The starting design is an antibody Fv, made of a VH and a VL chain, set against a plasmid stabilization protein from Bdellovibrionales. Every structure and binding outcome here comes from computation, and nothing has been measured.

Target sequence: MALYEIEEADQFLKDVEEAAVWILITNLEQSESLANKKVNDLKTDLDSLRERLRSYPESGEAGEVPGLRRFPIYEGRYSAKWIVIHSARLVTLVALSDSKYPRQLRQFHIDDDE

Starting design: VH: QVQLTESGPGLVAPSQSLSITCTVSGFSLTDYSVHWVRQPPGKGLEWLVVIRLDGDTDYNSALKSRLSISKDNSKSQVFLKMNSLQTDDTAMYYCARGTSMDYWGQGTTLTVSS VL: DIELTQSPATLSVTPGDSVSLSCRASQSVNRLLHWYQQKSHESPRLLIKYASRLESGIPSRFSGSGSGTDFTLSINSVETEDFGMYFCQQSESPPYTFGGGTKLEIK

Co-folded model of the target and the binder:
Amino acid sequence: MALYEIEEADQFLKDVEEAAVWILITNLEQSESLANKKVNDLKTDLDSLRERLRSYPESGEAGEVPGLRRFPIYEGRYSAKWIVIHSARLVTLVALSDSKYPRQLRQFHIDDDE
Amino acid sequence: QVQLTESGPGLVAPSQSLSITCTVSGFSLTDYSVHWVRQPPGKGLEWLVVIRLDGDTDYNSALKSRLSISKDNSKSQVFLKMNSLQTDDTAMYYCARGTSMDYWGQGTTLTVSS
Amino acid sequence: DIELTQSPATLSVTPGDSVSLSCRASQSVNRLLHWYQQKSHESPRLLIKYASRLESGIPSRFSGSGSGTDFTLSINSVETEDFGMYFCQQSESPPYTFGGGTKLEIK
Repeated sequence: MALYEIEEADQFLKDVEEAAVWILITNLEQSESLANKKVNDLKTDLDSLRERLRSYPESGEAGEVPGLRRFPIYEGRYSAKWIVIHSARLVTLVALSDSKYPRQLRQFHIDDDE
Repeated sequence: QVQLTESGPGLVAPSQSLSITCTVSGFSLTDYSVHWVRQPPGKGLEWLVVIRLDGDTDYNSALKSRLSISKDNSKSQVFLKMNSLQTDDTAMYYCARGTSMDYWGQGTTLTVSS
Repeated sequence: DIELTQSPATLSVTPGDSVSLSCRASQSVNRLLHWYQQKSHESPRLLIKYASRLESGIPSRFSGSGSGTDFTLSINSVETEDFGMYFCQQSESPPYTFGGGTKLEIK
């Protein structure tokens, strides 16, 4: 079985960082240890996705555009999105979308445009 | 941090064999491919061979009969062998990580001379 | 084998000039084209990966564009540290060939 190398685009890395910050902030009021646990749950789900994609790059569902794959993580709160380049045995993680707060509606998120 | 270090014999007589080791740290050989690239003095870069996550390999077809590559994942080492050395094999030999070759070793010089 | 042709072979410029370096592939490499800088007595350094993605730690004056067979590396306002050799490389199909290089030198 051919294994795929995982590459993470800059936008994906930014999306993960933003998701982690959002999770931390929204749970800190209850408990610092709960907030840290929930951030760690996101990290664990991302690690599981990376391992799955090494062996099963075409898993998940078709995304918004041709060639885009997607898979829900973190109990469906986020949709991880990637493309597959079979000639290079490469998976590129391109985005992590927030299904509850679409980018245009997240006023206290970093950026509005993109 | 990610580091690759090449080690080899330096000076070798014609018709002898070369063995070069690339020792890596900061990443696992089960996660990234490793490439070998050489550069004759004052000349450009020539790709030689890749060994991938799963041990699959591809060779520069012009050199395939003289090259072999292997690795030991537990020792974090990649091994390049080249037989039937000639003076035009004199070059700097580099190992590099991944499809985009984002990290390179410092190189090791091979001189093939009587 | 996919041949990569870089032009010009040598480019002489004054610091502050903006320049473009060309890499043309003999057949499509899609976006699997990478750019490296090599200074004297140093290992190559990745600048741009997958045609247009700037590598972490590389100054934003570097940019890449293109897909298929025609690729461009652009340097906006060349600095003295930018002089050296520039290579393109494709990772679409083995052998993963390099271009012959462009030397960027001070005028």

Residues are numbered sequentially along each chain, and those without a VH or VL label belong to the target.

VH sits against the target's first strand, with VH Tyr32, Ser33, Leu53 and Thr99 gathered around Glu5. VH Asp31 pairs with Arg54 on a helix, while VH Asp54 and Asp56 pair with Arg89 on another strand. VL Leu32 and Tyr50 cover Ile85, Ala88 and Leu90, VL Arg53 forms a salt bridge with Glu7, and VL Glu92 hydrogen-bonds to Ser87. Each mutant is made from, and compared with, the working design, meaning the best one so far.

## Mutant 1

How does predicted affinity respond to VL Leu54 to Phe?

Prediction: It falls. This CDR-L2 leucine only grazes Asp10, and with phenylalanine the complex cannot be modelled with confidence. So faint a contact does not explain the loss, though the larger ring may disturb the loop. Leucine stays.

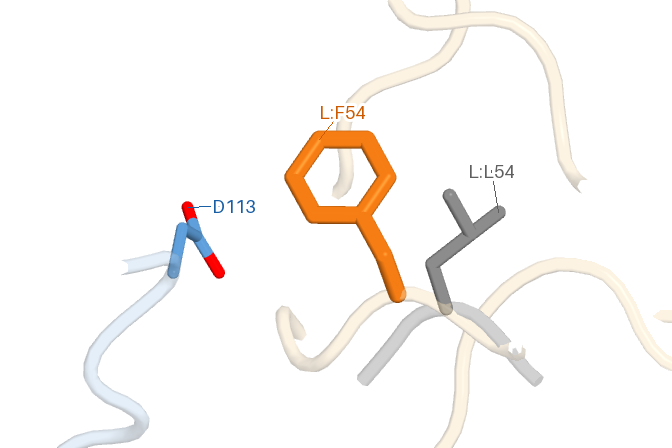
VL Leu54 to Phe is shown with target Asp113, with the old side chain in gray, the new one in orange and the target in blue. Each close-up shows one of several predicted models, with close polar atoms joined by dashes; the text counts only contacts that most of the models share.

## Mutant 2

Should VL Glu92 to Trp go into the affinity-maturation round?

Prediction: No; it seems to undermine binding. In CDR-L3, the glutamate hydrogen-bonds to Ser87, whereas the mutant has no reliable pose. A bulky indole is probably a poor substitute for a carboxylate that accepts a bond from the serine hydroxyl.

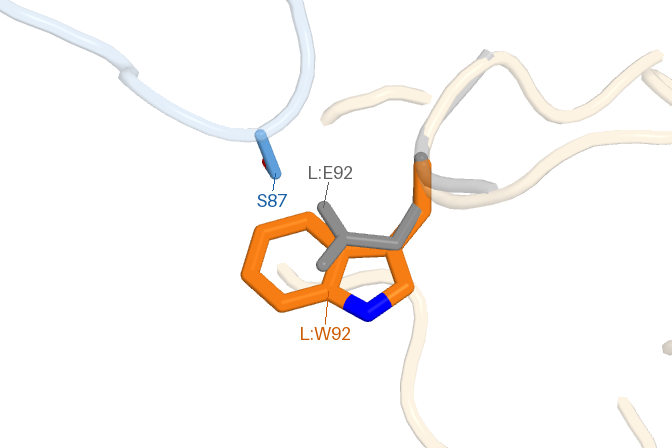
VL Glu92 to Trp is laid onto the earlier design's pose, with target Ser87.

## Mutant 3

What happens to binding when the binder carries VH Asp31 to Asn?

Prediction: Binding probably improves. The CDR-H1 aspartate lies against Arg54 and forms a salt bridge; asparagine keeps the packing and makes a hydrogen bond instead. A neutral partner appears sufficient, perhaps because it costs less to strip of water. VH Asn31 enters the working design.

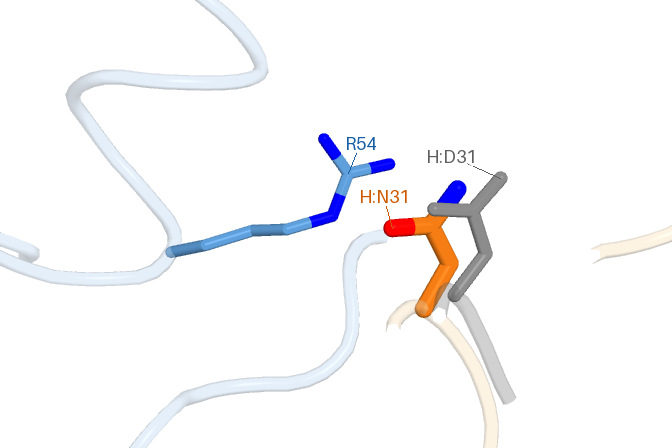
VH Asp31 to Asn is shown with target Arg54.

## Mutant 4

What does VH Asp56 to Gly do to predicted affinity?

Prediction: It falls sharply. Glycine removes the CDR-H2 carboxylate that pairs with Arg89, and no dependable pose remains. VH Arg52 also lies close to Arg89, so the aspartate may be needed to offset two neighbouring positive charges. It is retained.

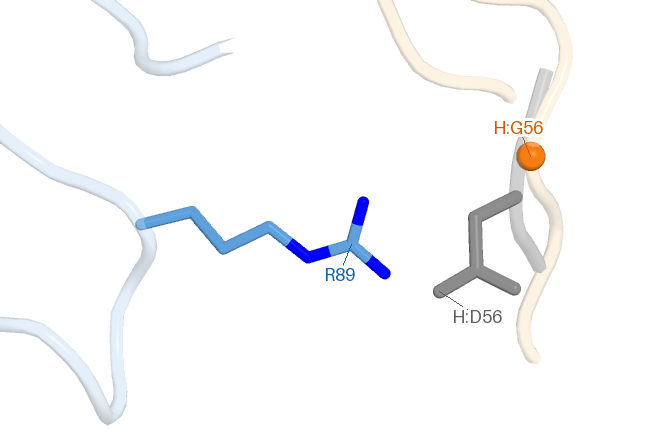
VH Asp56 to Gly is shown with target Arg89.

## Mutant 5

Does VL Glu92 to Asp belong in the affinity-maturation round?

Prediction: It is optional; binding seems unaffected. The shorter acid still hydrogen-bonds to Ser87, suggesting that the polar group matters more than its reach. Elsewhere, a salt bridge between VL Lys49 and Glu7 disappears without evident cost. The working design keeps glutamate.

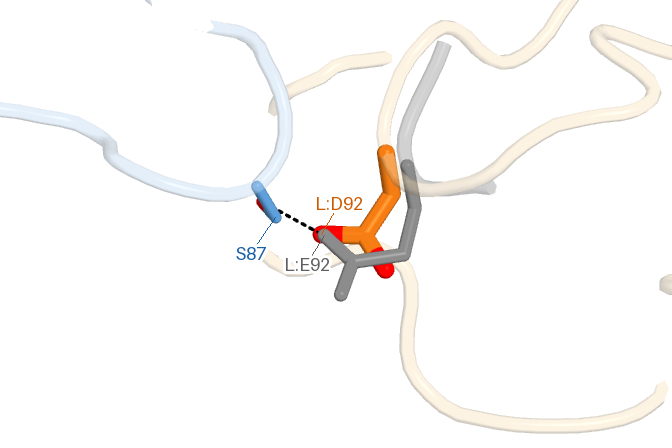
VL Glu92 to Asp is shown with target Ser87.

## Mutant 6

How does binding fare with VH Tyr32 to Phe?

Prediction: It probably stays level. Both rings rest against Glu5 from CDR-H1, so the tyrosine hydroxyl appears to contribute little. The change is not carried forward.

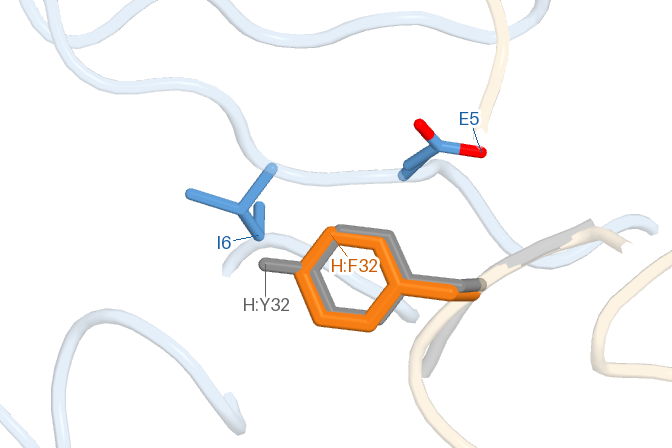
VH Tyr32 to Phe is shown with target Glu5 and Ile6.

## Mutant 7

What effect does VL Leu54 to Ile have on predicted affinity?

Prediction: It holds steady. The faint touch on Asp10 gives way to no lasting target contact. Together with the phenylalanine result, this suggests that the position tolerates a similarly sized side chain but supplies little binding itself. Leucine remains.

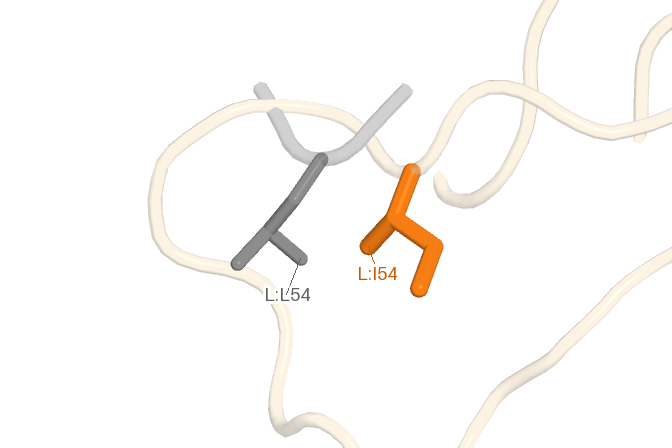
VL Leu54 to Ile is shown, with no target residue near enough to draw.

## Mutant 8

Should VH Ser33 to Asn go into the affinity-maturation round?

Prediction: Yes; it seems to boost binding greatly. In the working design, this CDR-H1 serine hydrogen-bonds to Glu5 through both backbone and side chain. Asparagine preserves those bonds and also packs against the glutamate. The larger amide probably fills the space better while remaining a suitable donor, and it is adopted.

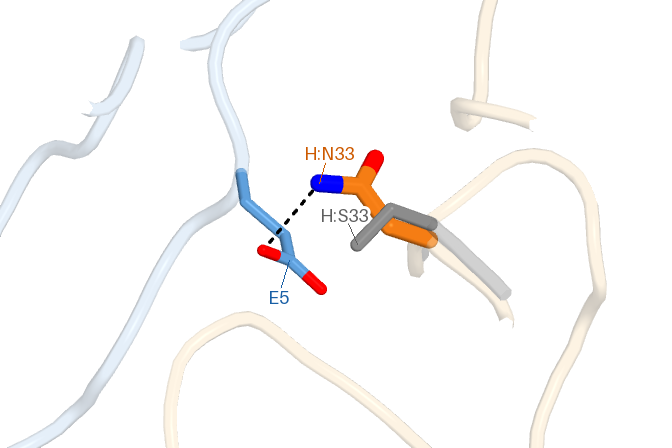
VH Ser33 to Asn is shown with target Glu5.

## Mutant 9

What happens to binding when the binder carries VH Thr99 to Arg?

Prediction: Binding probably deteriorates badly. The CDR-H3 threonine makes backbone and side-chain hydrogen bonds to Glu5, but the arginine mutant finds no convincing pose. Although a positive charge might seem suited to glutamate, the long side chain may not fit, and it could be repelled by Arg89. The change is dropped.

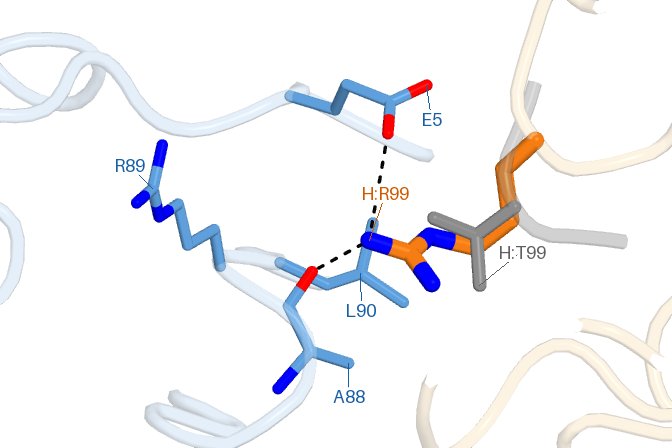
VH Thr99 to Arg is shown with target Glu5, Ala88, Arg89 and Leu90.

## Mutant 10

How does predicted affinity respond to VH Thr99 to Val?

Prediction: It rises. Valine resembles threonine in shape but has a methyl in place of the hydroxyl. It keeps the backbone bond to Glu5 and trades the side-chain bond for packing against Glu5 and Leu90.

The gain comes even though VH Asn33 loses its side-chain bond and packing with Glu5, and VL Lys49 loses its salt bridge to Glu7. A compact nonpolar group apparently suits the space beside Leu90. VH Val99 joins the working design.

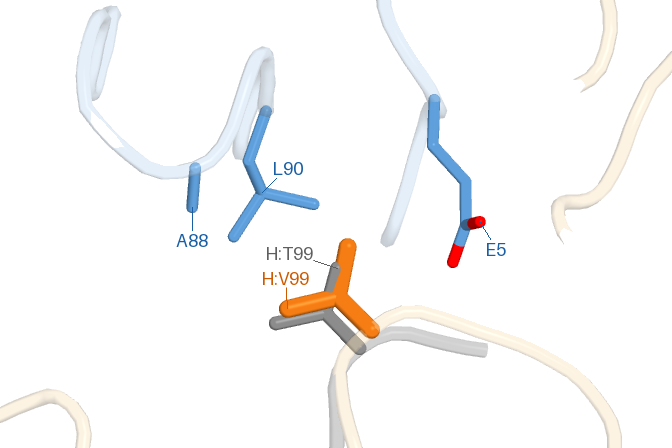
VH Thr99 to Val is shown with target Glu5, Ala88 and Leu90.

## Mutant 11

Is VH Asp56 to Trp worth taking into affinity maturation?

Prediction: No; it seems to undermine binding severely. The acid that pairs with Arg89 is gone, and the pose becomes uncertain. Tryptophan can stack against arginine, but with both glycine and tryptophan faring poorly, the missing negative charge is the likelier common cause.

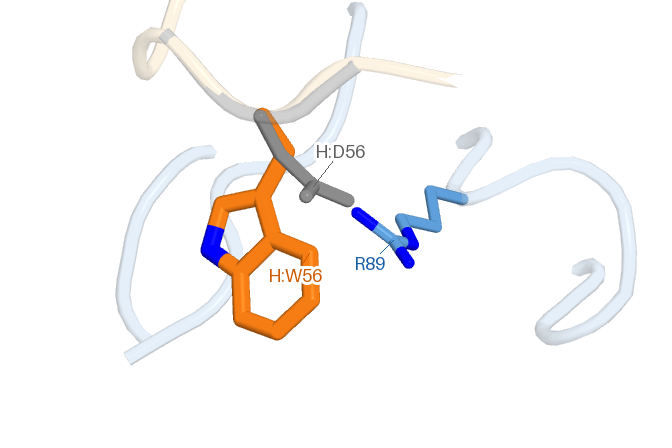
VH Asp56 to Trp is laid onto the earlier design's pose, with target Arg89.

## Mutant 12

What happens to binding when the binder carries VH Asn31 to His, VH Tyr32 to Lys, VL Ser52 to Thr and VL Tyr96 to Met together?

Prediction: Binding probably improves. VH His31 maintains the hydrogen bond and packing with Arg54. VH Lys32 lies against Glu5 as tyrosine did and adds a hydrogen bond to the Ile6 backbone. VL Thr52 just brushes Asp112, where serine had no stable contact, and neither residue at VL position 96 engages the target consistently.

Nearby, VH Asn33 regains its side-chain bond to Glu5, and VH Leu53 gains packing there. A closer fit along this strand is a plausible explanation, but no single change can be credited. All four are carried forward.

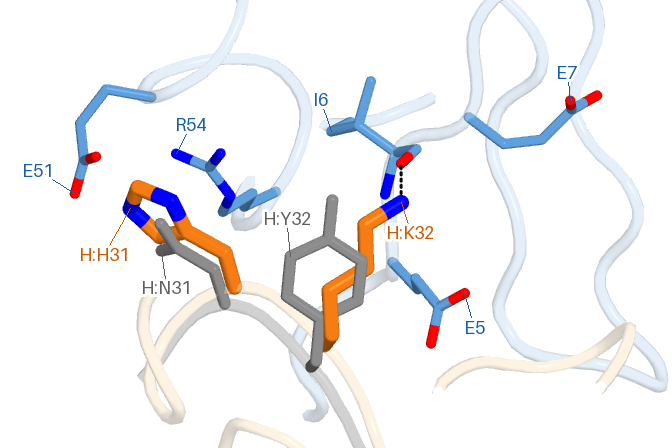
VH Asn31 to His and VH Tyr32 to Lys are shown with target Glu5, Ile6, Glu7, Glu51 and Arg54.

## Mutant 13

What does VH Gly98 to Ser do to predicted affinity?

Prediction: It holds steady. The CDR-H3 glycine scarcely meets Glu5, whereas serine hydrogen-bonds to it. However, VH Val99 stops packing on Glu5, and VL Arg31 loses a salt bridge with Asp111. Gain and losses may cancel, and glycine stays.

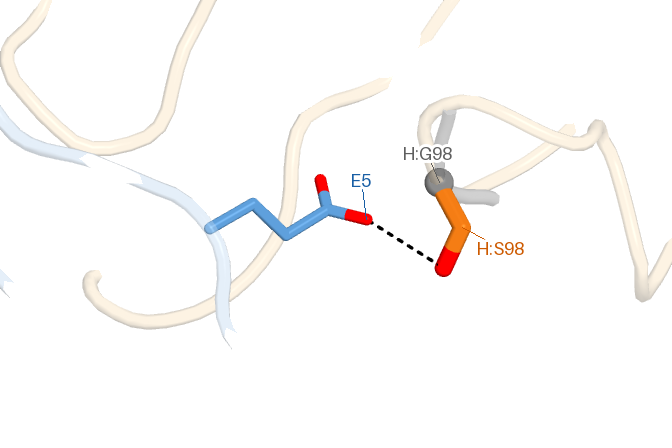
VH Gly98 to Ser is shown with target Glu5.

## Mutant 14

Should VL Tyr50 to Phe go into the affinity-maturation round?

Prediction: It is optional; binding seems unaffected. This CDR-L2 ring keeps its contact with Leu90 but loses the one with Glu7, while VH Val99 shifts its packing from Glu5 to Ala88. Covering Leu90 may be the ring's main contribution. The working design keeps tyrosine.

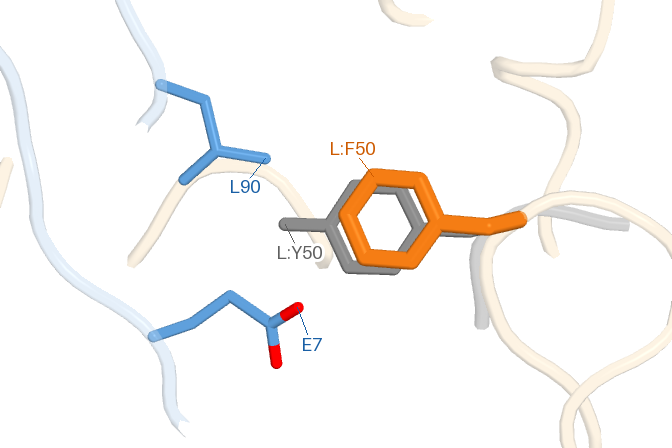
VL Tyr50 to Phe is shown with target Glu7 and Leu90.

## Mutant 15

How does binding fare with VH Thr30 to Tyr, VH Asp54 to Glu, VH Val99 to Lys and VL Glu92 to His combined?

Prediction: It probably deteriorates markedly. Beforehand, VH Thr30 skims Arg54, VH Asp54 packs against Leu3 and bonds to its backbone, VH Val99 contacts Glu5 and Leu90, and VL Glu92 bonds to Ser87. The mutant has no trustworthy pose in which to follow these contacts. Lysine is a suspect, since arginine also fared badly at VH position 99, but the effects cannot be separated. None of the changes is kept.

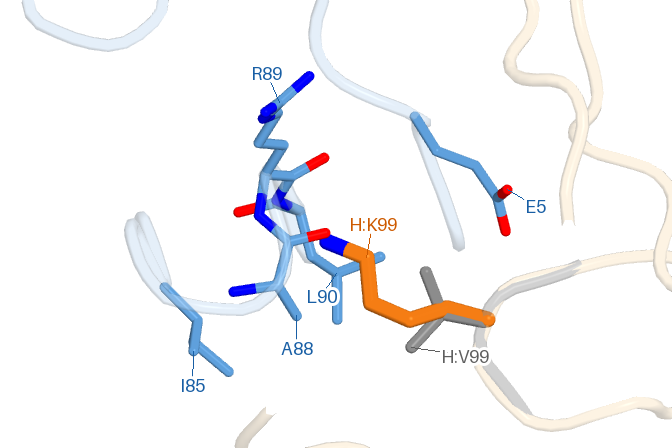
VH Val99 to Lys is laid onto the earlier design's pose, with target Glu5, Ile85, Ala88, Arg89 and Leu90.

## The final design

Mutant 12 is the best overall, with a confidently modelled interface and predicted binding far better than at the start. It carries VH His31, Lys32, Asn33 and Val99, along with VL Thr52 and Met96.

Final sequence: VH: QVQLTESGPGLVAPSQSLSITCTVSGFSLTHKNVHWVRQPPGKGLEWLVVIRLDGDTDYNSALKSRLSISKDNSKSQVFLKMNSLQTDDTAMYYCARGVSMDYWGQGTTLTVSS VL: DIELTQSPATLSVTPGDSVSLSCRASQSVNRLLHWYQQKSHESPRLLIKYATRLESGIPSRFSGSGSGTDFTLSINSVETEDFGMYFCQQSESPPMTFGGGTKLEIK

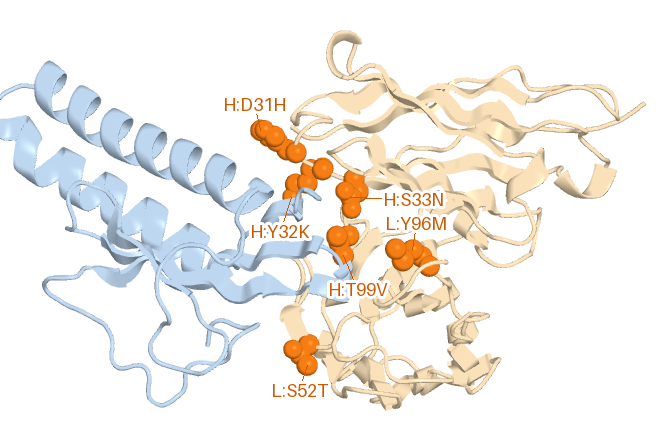
The whole final complex shows the target in pale blue, the binder in pale orange and side chains that differ from the start as orange spheres.

## What the target wants

The predictions favor a close fit around Glu5, with asparagine at VH position 33 and a compact, nonpolar valine at VH position 99 that also reaches Leu90. They favor keeping the negative charge of VH Asp56 opposite Arg89, while Arg54 is well served by a neutral hydrogen-bonding side chain at VH position 31. VH Lys32 bonds to the Ile6 backbone, though its separate benefit is untested.

On VL, either tyrosine or phenylalanine at position 50 can cover Leu90, and either acid at position 92 can meet Ser87. VL Leu32 against Ile85 and Ala88, VL Arg53 against Glu7 and VH Leu53 against Leu3 persist in the final model but were never varied.

The predictions argue against long, positive side chains at VH position 99, removal of the acid at VH position 56, tryptophan at VL position 92 and phenylalanine at VL position 54.